# Nanobody mutants against a Roseateles STAS domain-containing protein

Target sequence: MAETNAELFSLTMGPEMTISQAADIHGLLLETVGRLNGGLSLDLSAVSDFDSTGIQLLLATHKTMQERAAEFRLHEPSKVVLSALQCYGLDANLQSLGQASASED

Starting nanobody, numbered sequentially: EVQLVESGGGLVQPGRSLTLSCAASGFTTSDYFMGWYRQAPGKQRELVAAIIRQYTIYADSVKGRFTISRDNAKNSIYLQMNSLRPEDTALYYCAAQAPRDYENMYWGQGTQVTVSS

Co-folded model of the target and the binder:
């Protein structure tokens, strides 16, 4: 099977993904996606403060990467991120991406 | 005047380490997209690592081996390169781009890294 692999880029998020950082993080994600030629893995292991704004940012990024047919991955979500994803009853797409790391109750 | 001056390249054996430095003048790096790119002979220039504010970006091929950092007091960025491999051989460029400016990238002259026995 011959497959051209697009390069995967890792972006480390945190420590905050909250309403107070919304414009900065949204701008960061737009600039990152606009400048990368490849897939995106968000490293969420250092995120210690996360709210519904963080959810909106993940959903928007996921949609953009799907439209570009590019790989999108959530790497090692912290407890606060996992709790938020579960709390908002996120669909299988985000849960599938989060399954690259161990799921917790 | 905007300038980016790289240093720290050289010839090293596989498995060794190097630290690249990039001193910026004519602008403050804290708000800029700052990155390290590399170009091997016959290849296109590719992003290796970048930093914007407190966020870092790494190509998967170097993640865990390379670390980008910024020292705002020295208006400089660095690339710590560990566990170097022959495929890391390239001319390494420091680059900068103002916020929301997708057309104008400032480039340094580059510093050669050669990984060979």
């Amino acid at each position: 099977m011959a497959e051209t692999n697009a390069e995967l880029f890792s972006l480390t998020m945190g420590p905050e993904m909250t309403i107070s950082q919304a414009a900065d993080i949204h701008g960061l994600l737009l600039e990152t996606v606009g400048r990368l030629n490849g897939g995106l893995s968000l490293d969420l292991s250092a995120v210690s403060d996360f709210d519904s704004t963080g959810i909106q940012l993940l959903l928007a990024t996921h949609k953009t990467m799907q439209e570009r047919a590019a790989e999108f991955r959530l790497h090692e979500p912290s407890k606060v991120v996992l709790s938020a994803l579960q709390c908002y009853g996120l669909d299988a797409n985000l849960q599938s991406l989060g399954q690259a790391s161990a799921s917790e109750d | 005047e905007v300038q980016l001056v790289e240093s720290g390249g050289g010839l090293v054996q596989p498995g060794r380490s190097l630290t690249l430095s990039c001193a910026a003048s004519g602008f403050t790096t804290s708000d800029y997209f700052m990155g390290w790119y590399r170009q091997a002979p016959g290849k296109q220039r590719e992003l290796v690592a970048a930093i914007i504010r407190q966020y870092t970006i790494y190509a998967d091929s170097v993640k865990g081996r390379f670390t980008i950092s910024r020292d705002n007091a020295k208006n400089s960025i660095y690339l710590q390169m560990n566990s170097l491999r022959p495929e890391d051989t390239a001319l390494y460029y420091c680059a900068a781009q103002a916020p929301r400016d997708y057309e104008n990238m400032y480039w340094g002259q580059g510093t050669q890294v050669t990984v060979s026995s």

Every structure and effect on binding described here was computed rather than measured.

## CDR2 and the neighbouring loops

The binder mutant Q54L/Y58L was predicted to impair binding, and the starting design remained the parent sequence. Q54 had only grazed target G14, and L54 made no lasting contact. Position 58 kept its backbone hydrogen bond to S10 on a target strand, so the contacts did not explain the decline.

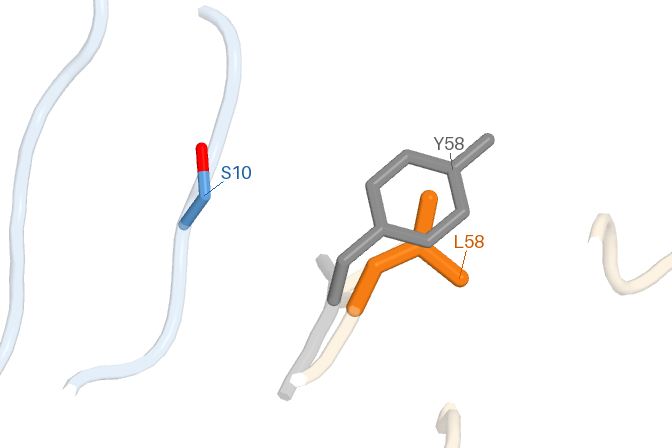
Y58L beside target S10, with the old side chain gray, the new one orange and the target blue. The close-ups each come from a single predicted structure, whose polar contacts are dashed; a bond that most other predictions lack is treated as absent in the text.

The calculation strongly disfavored R53Y/Y55F. In the parent sequence, these CDR2 residues met a target helix, R53 forming a salt bridge with D24 and Y55 resting against L28. The mutant could not be placed reliably. Losing the charge pair was a plausible cause, although the Y55 hydroxyl disappeared too.

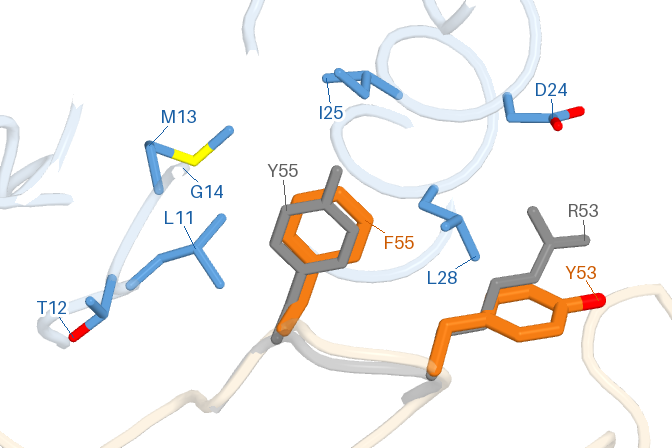
R53Y/Y55F with target residues including D24, I25 and L28.

R53K/Y102N was disfavored. Lysine preserved the salt bridge to target D24 but not arginine's packing. In CDR3, Y102 had lain against target E31 and R35, whereas the smaller asparagine held no stable contact. Reduced packing at either position could have been responsible.

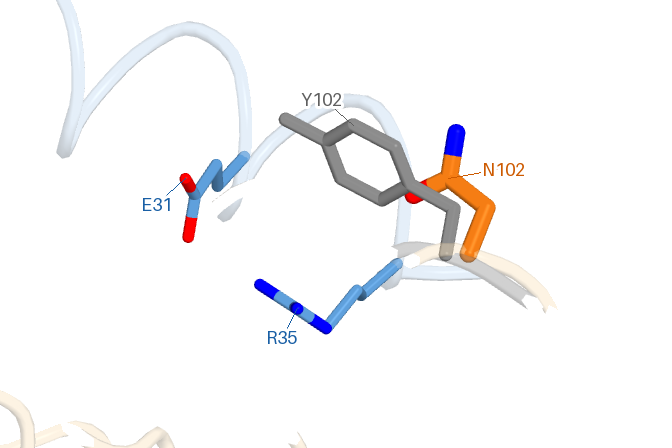
Y102N near target E31 and R35.

Y58R/Y102F was predicted to improve binding and became the parent sequence. R58 retained the backbone bond to target S10, while F102 covered target G34 as well as E31 and R35. Without its hydroxyl, the ring may have fitted better against the helix, where glycine leaves room, though neither replacement was tested alone. Elsewhere, binder R53 gained a hydrogen bond to the target D24 backbone, and binder K63 lost its contacts with target S10 and D43.

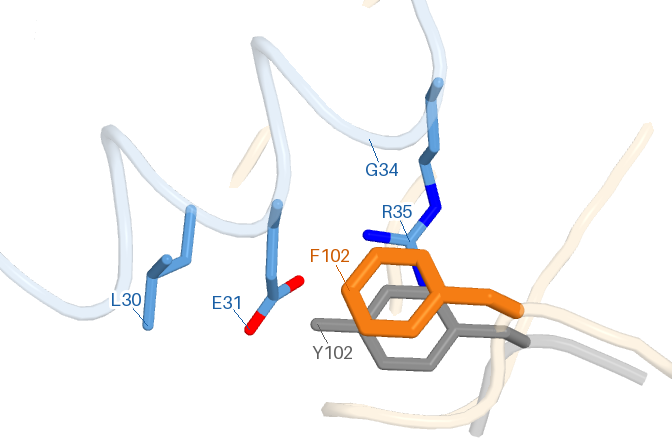
Y102F alongside target L30, E31, G34 and R35.

## Around the target's helix and strand

F33E/A59H was predicted to impair binding severely. In CDR1, F33 had packed against target R35; glutamate formed a salt bridge instead but also approached the like charge of target E31. H59 stayed against target F9 and hydrogen-bonded to target E7, while framework residues D60 and S61 lost their bonds to E7. Repulsion and these losses may have outweighed the gains, which included binder K63's restored contacts.

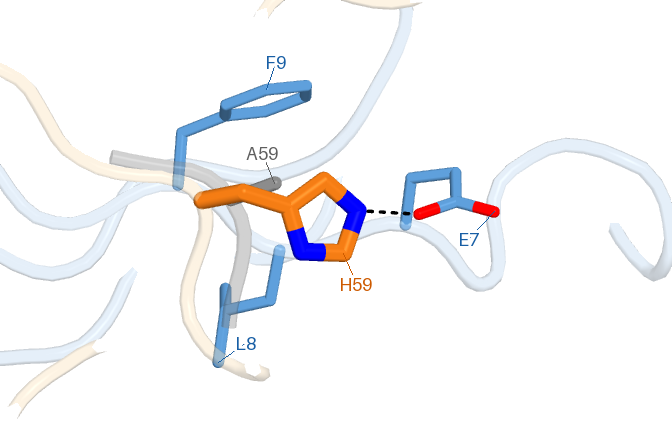
A59H with target E7, L8 and F9.

The calculation disfavored I52N/T56I. Binder position 52 traded packing against target E31 for a hydrogen bond to it and contact with target L28, while position 56 still only skimmed the strand. Binder R53 and A98 each lost a hydrogen bond, and F102 left target G34, suggesting a poorer fit along the helix.

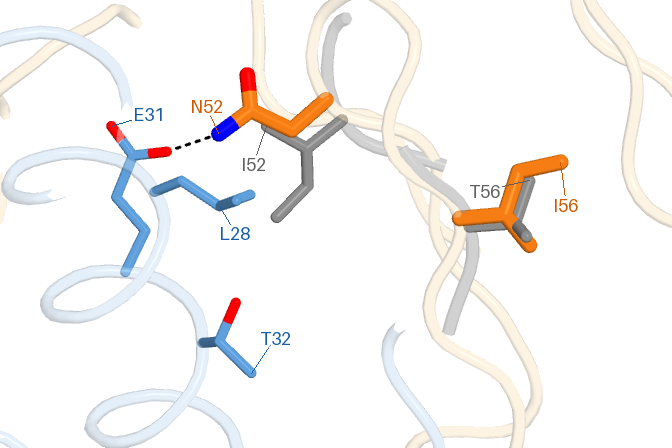
I52N/T56I with target L28, E31 and T32.

Impaired binding was predicted for D101K/F102Y. The backbone of binder D101 had hydrogen-bonded to target R35, but K101 found no steady partner. Y102 merely brushed the helix that phenylalanine had covered, and binder R53 lost its bond to the target D24 backbone. This fitted a preference for phenylalanine, although the charge reversal could also have contributed.

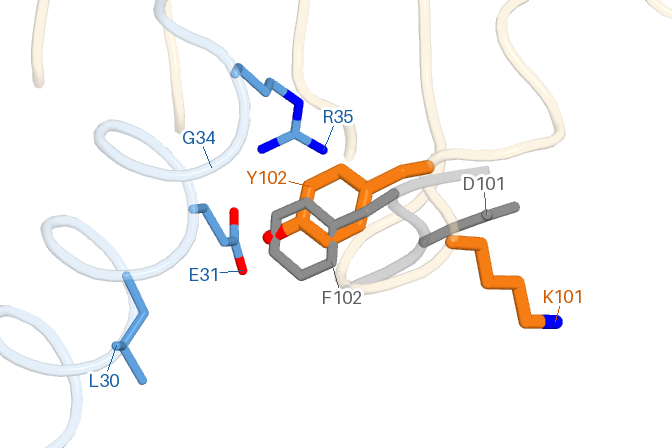
D101K/F102Y near target L30, E31, G34 and R35.

F33D/R53F was heavily disfavored, and no dependable binding arrangement emerged. The replacements removed both the ring against target R35 and the arginine paired with target D24. The binder may therefore have lost support at both ends of the helical patch.

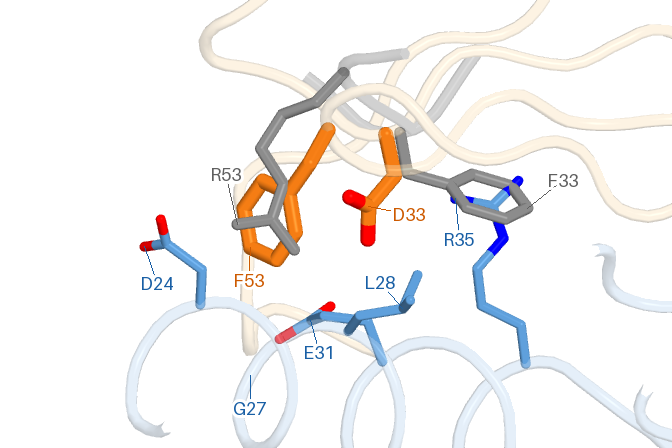
F33D/R53F with target residues including D24, E31 and R35.

R53M/Y55H was predicted to impair binding. Methionine lay against target D24 and L28 but could not reproduce arginine's salt bridge or hydrogen bond. H55 kept contact with target L28 and added a hydrogen bond to the target T12 backbone. The new contacts apparently did not compensate for those lost.

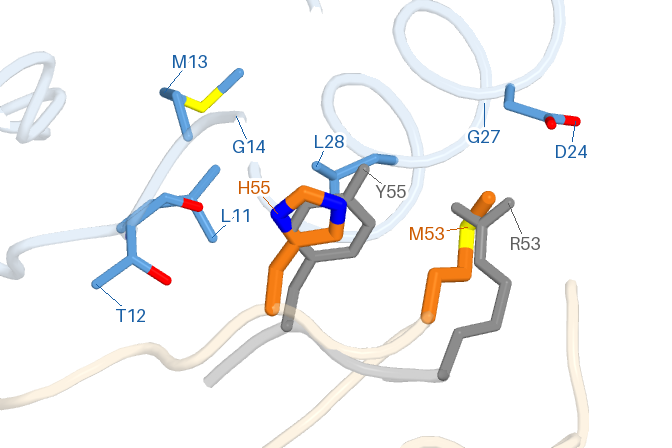
R53M/Y55H with target residues including T12, D24 and L28.

The calculation disfavored I52H/A59Y by a wide margin. Binder I52 had rested on target E31, and A59 against target E7 and F9, but the mutant's placement was uncertain. Crowding at position 59 was one possible reason, consistent with the earlier mutant containing A59H.

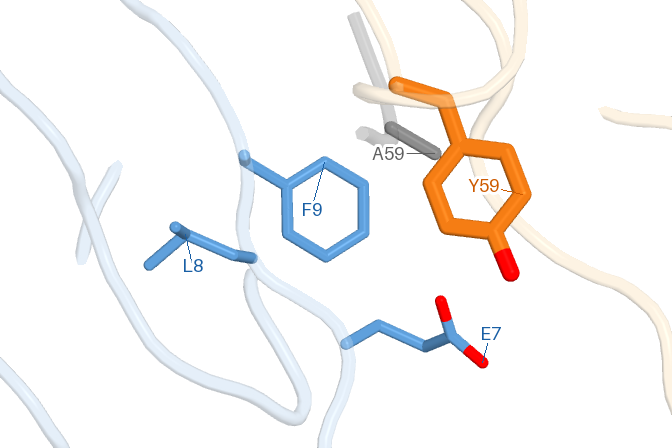
A59Y beside target E7, L8 and F9.

## Target R35 and the nearby hydrophobic surface

F33W/Q97E was favored by the calculation and carried forward as the parent sequence. The larger W33 ring kept contact with target R35 and also reached target T32. E97 still lay against R35, with a salt bridge replacing glutamine's hydrogen bond. Broader packing and a complementary charge both plausibly helped, but their contributions could not be separated.

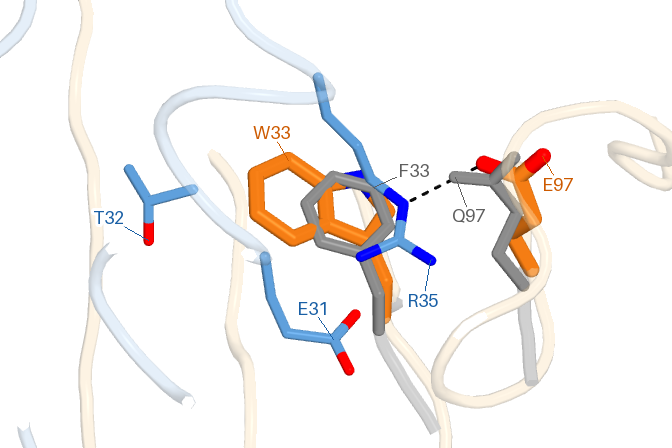
F33W/Q97E with target E31, T32 and R35.

Y55F/I57L was predicted to impair binding greatly. F55 still met target L28, and L57 still met target F9, L11 and T32, so the contacts offered no explanation. The tyrosine hydroxyl or isoleucine's particular branching may have mattered, despite the conservative replacements.

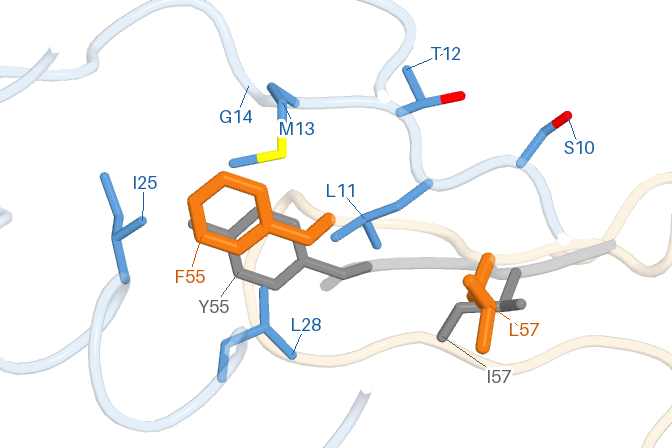
Y55F/I57L with target residues including L11, T12 and L28.

I52L/I57Y was strongly disfavored, with no trustworthy model of the complex. In the parent sequence, I52 touched target E31, while I57 spanned target F9 and L11 on the strand and T32 on the helix. Tyrosine may have fitted that space poorly, although the reshaped side chain at 52 could have shared the blame.

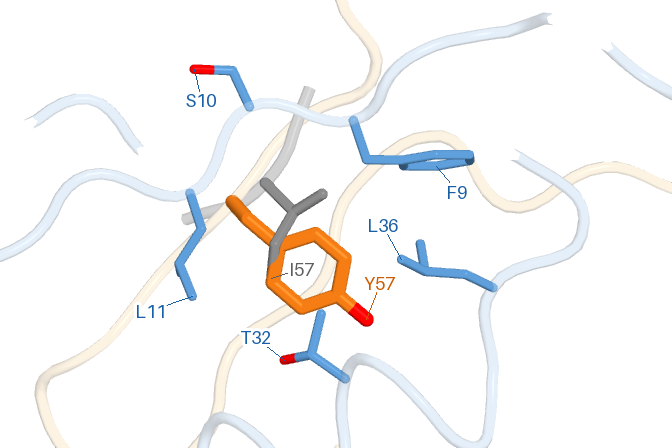
I57Y among target F9, S10, L11, T32 and L36.

## CDR3 and the strand edge

The calculation disfavored T56I/F102W. Binder I56 gained a backbone hydrogen bond with target T12, and Y55 reached target M13. However, W102 only grazed target R35, and binder I52, E97 and A98 lost helix contacts. Tryptophan seemed too bulky for the surface that phenylalanine had occupied.

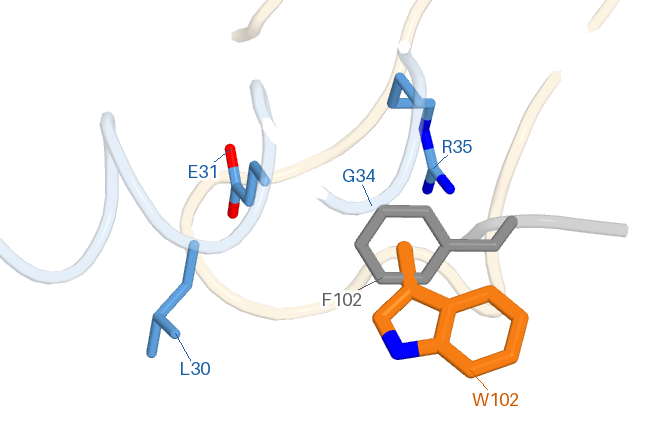
F102W near target L30, E31, G34 and R35.

For P99E/R100K, the prediction was impaired binding. P99 had lightly touched target E31, and the R100 backbone had hydrogen-bonded to it; neither new residue kept a stable contact. Binder A98 and D101 also lost backbone bonds to target R35, and I52 left E31. Removing the rigid proline may have altered the loop's shape.

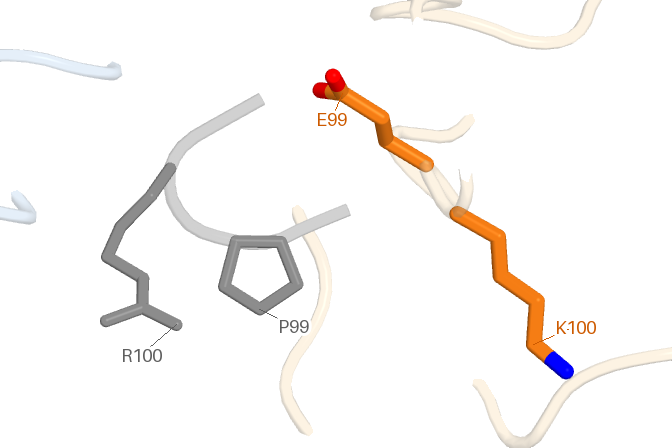
P99E/R100K with the old binder overlaid on the new pose and no target residue near enough to draw.

R58Y/D101A was predicted to improve binding, and both replacements were kept. The restored Y58 maintained the backbone bond to target S10, while binder K63 regained its hydrogen bond to S10 and salt bridge with target D43. A101 only brushed target R35, where D101 had made a backbone bond. Binder I57 lost contact with target T32, and binder D60 lost a bond to S10. The K63 interactions may have outweighed these losses, but neither replacement was isolated.

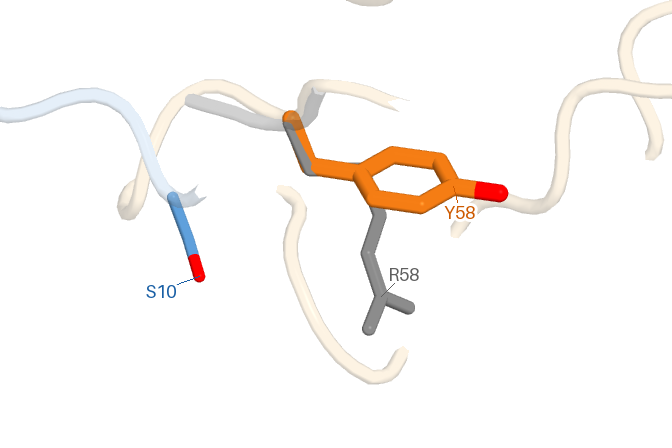
R58Y beside target S10.

## The whole interface

The best design carried F33W/Q97E/D101A/Y102F and was strongly favored over the start, with a confidently predicted interface.

Final sequence: EVQLVESGGGLVQPGRSLTLSCAASGFTTSDYWMGWYRQAPGKQRELVAAIIRQYTIYADSVKGRFTISRDNAKNSIYLQMNSLRPEDTALYYCAAEAPRAFENMYWGQGTQVTVSS

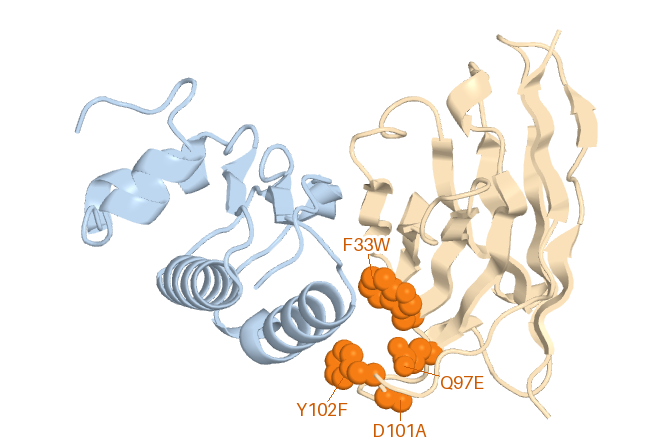
The final complex, with the target pale blue, the binder pale orange and side chains differing from the start as orange spheres.

Along the target helix, the predictions favored surrounding R35 with two aromatic rings and an acid, supplied by binder W33, F102 and E97. They also favored binder R53 paired with target D24, Y55 packed against target L28 and hydrogen-bonded to D24, and I52 against target E31. At the strand, the preferred binder placed hydrophobic I57 over target F9 and L11, with small A59 nearby. The backbones of binder residues 58 and 60 paired with target S10 and L8, supported by framework L47, S61 and K63.

Disfavored mutants included those with an acid at binder position 33, a ring at 59, any tested replacement of I52, R53, Y55 or I57, or asparagine, tyrosine or tryptophan introduced at 102. The predictions also favored preserving the CDR3 backbone bonds from A98 and R100 to the helix. Because replacements always came in pairs, these preferences at single positions remained inferences.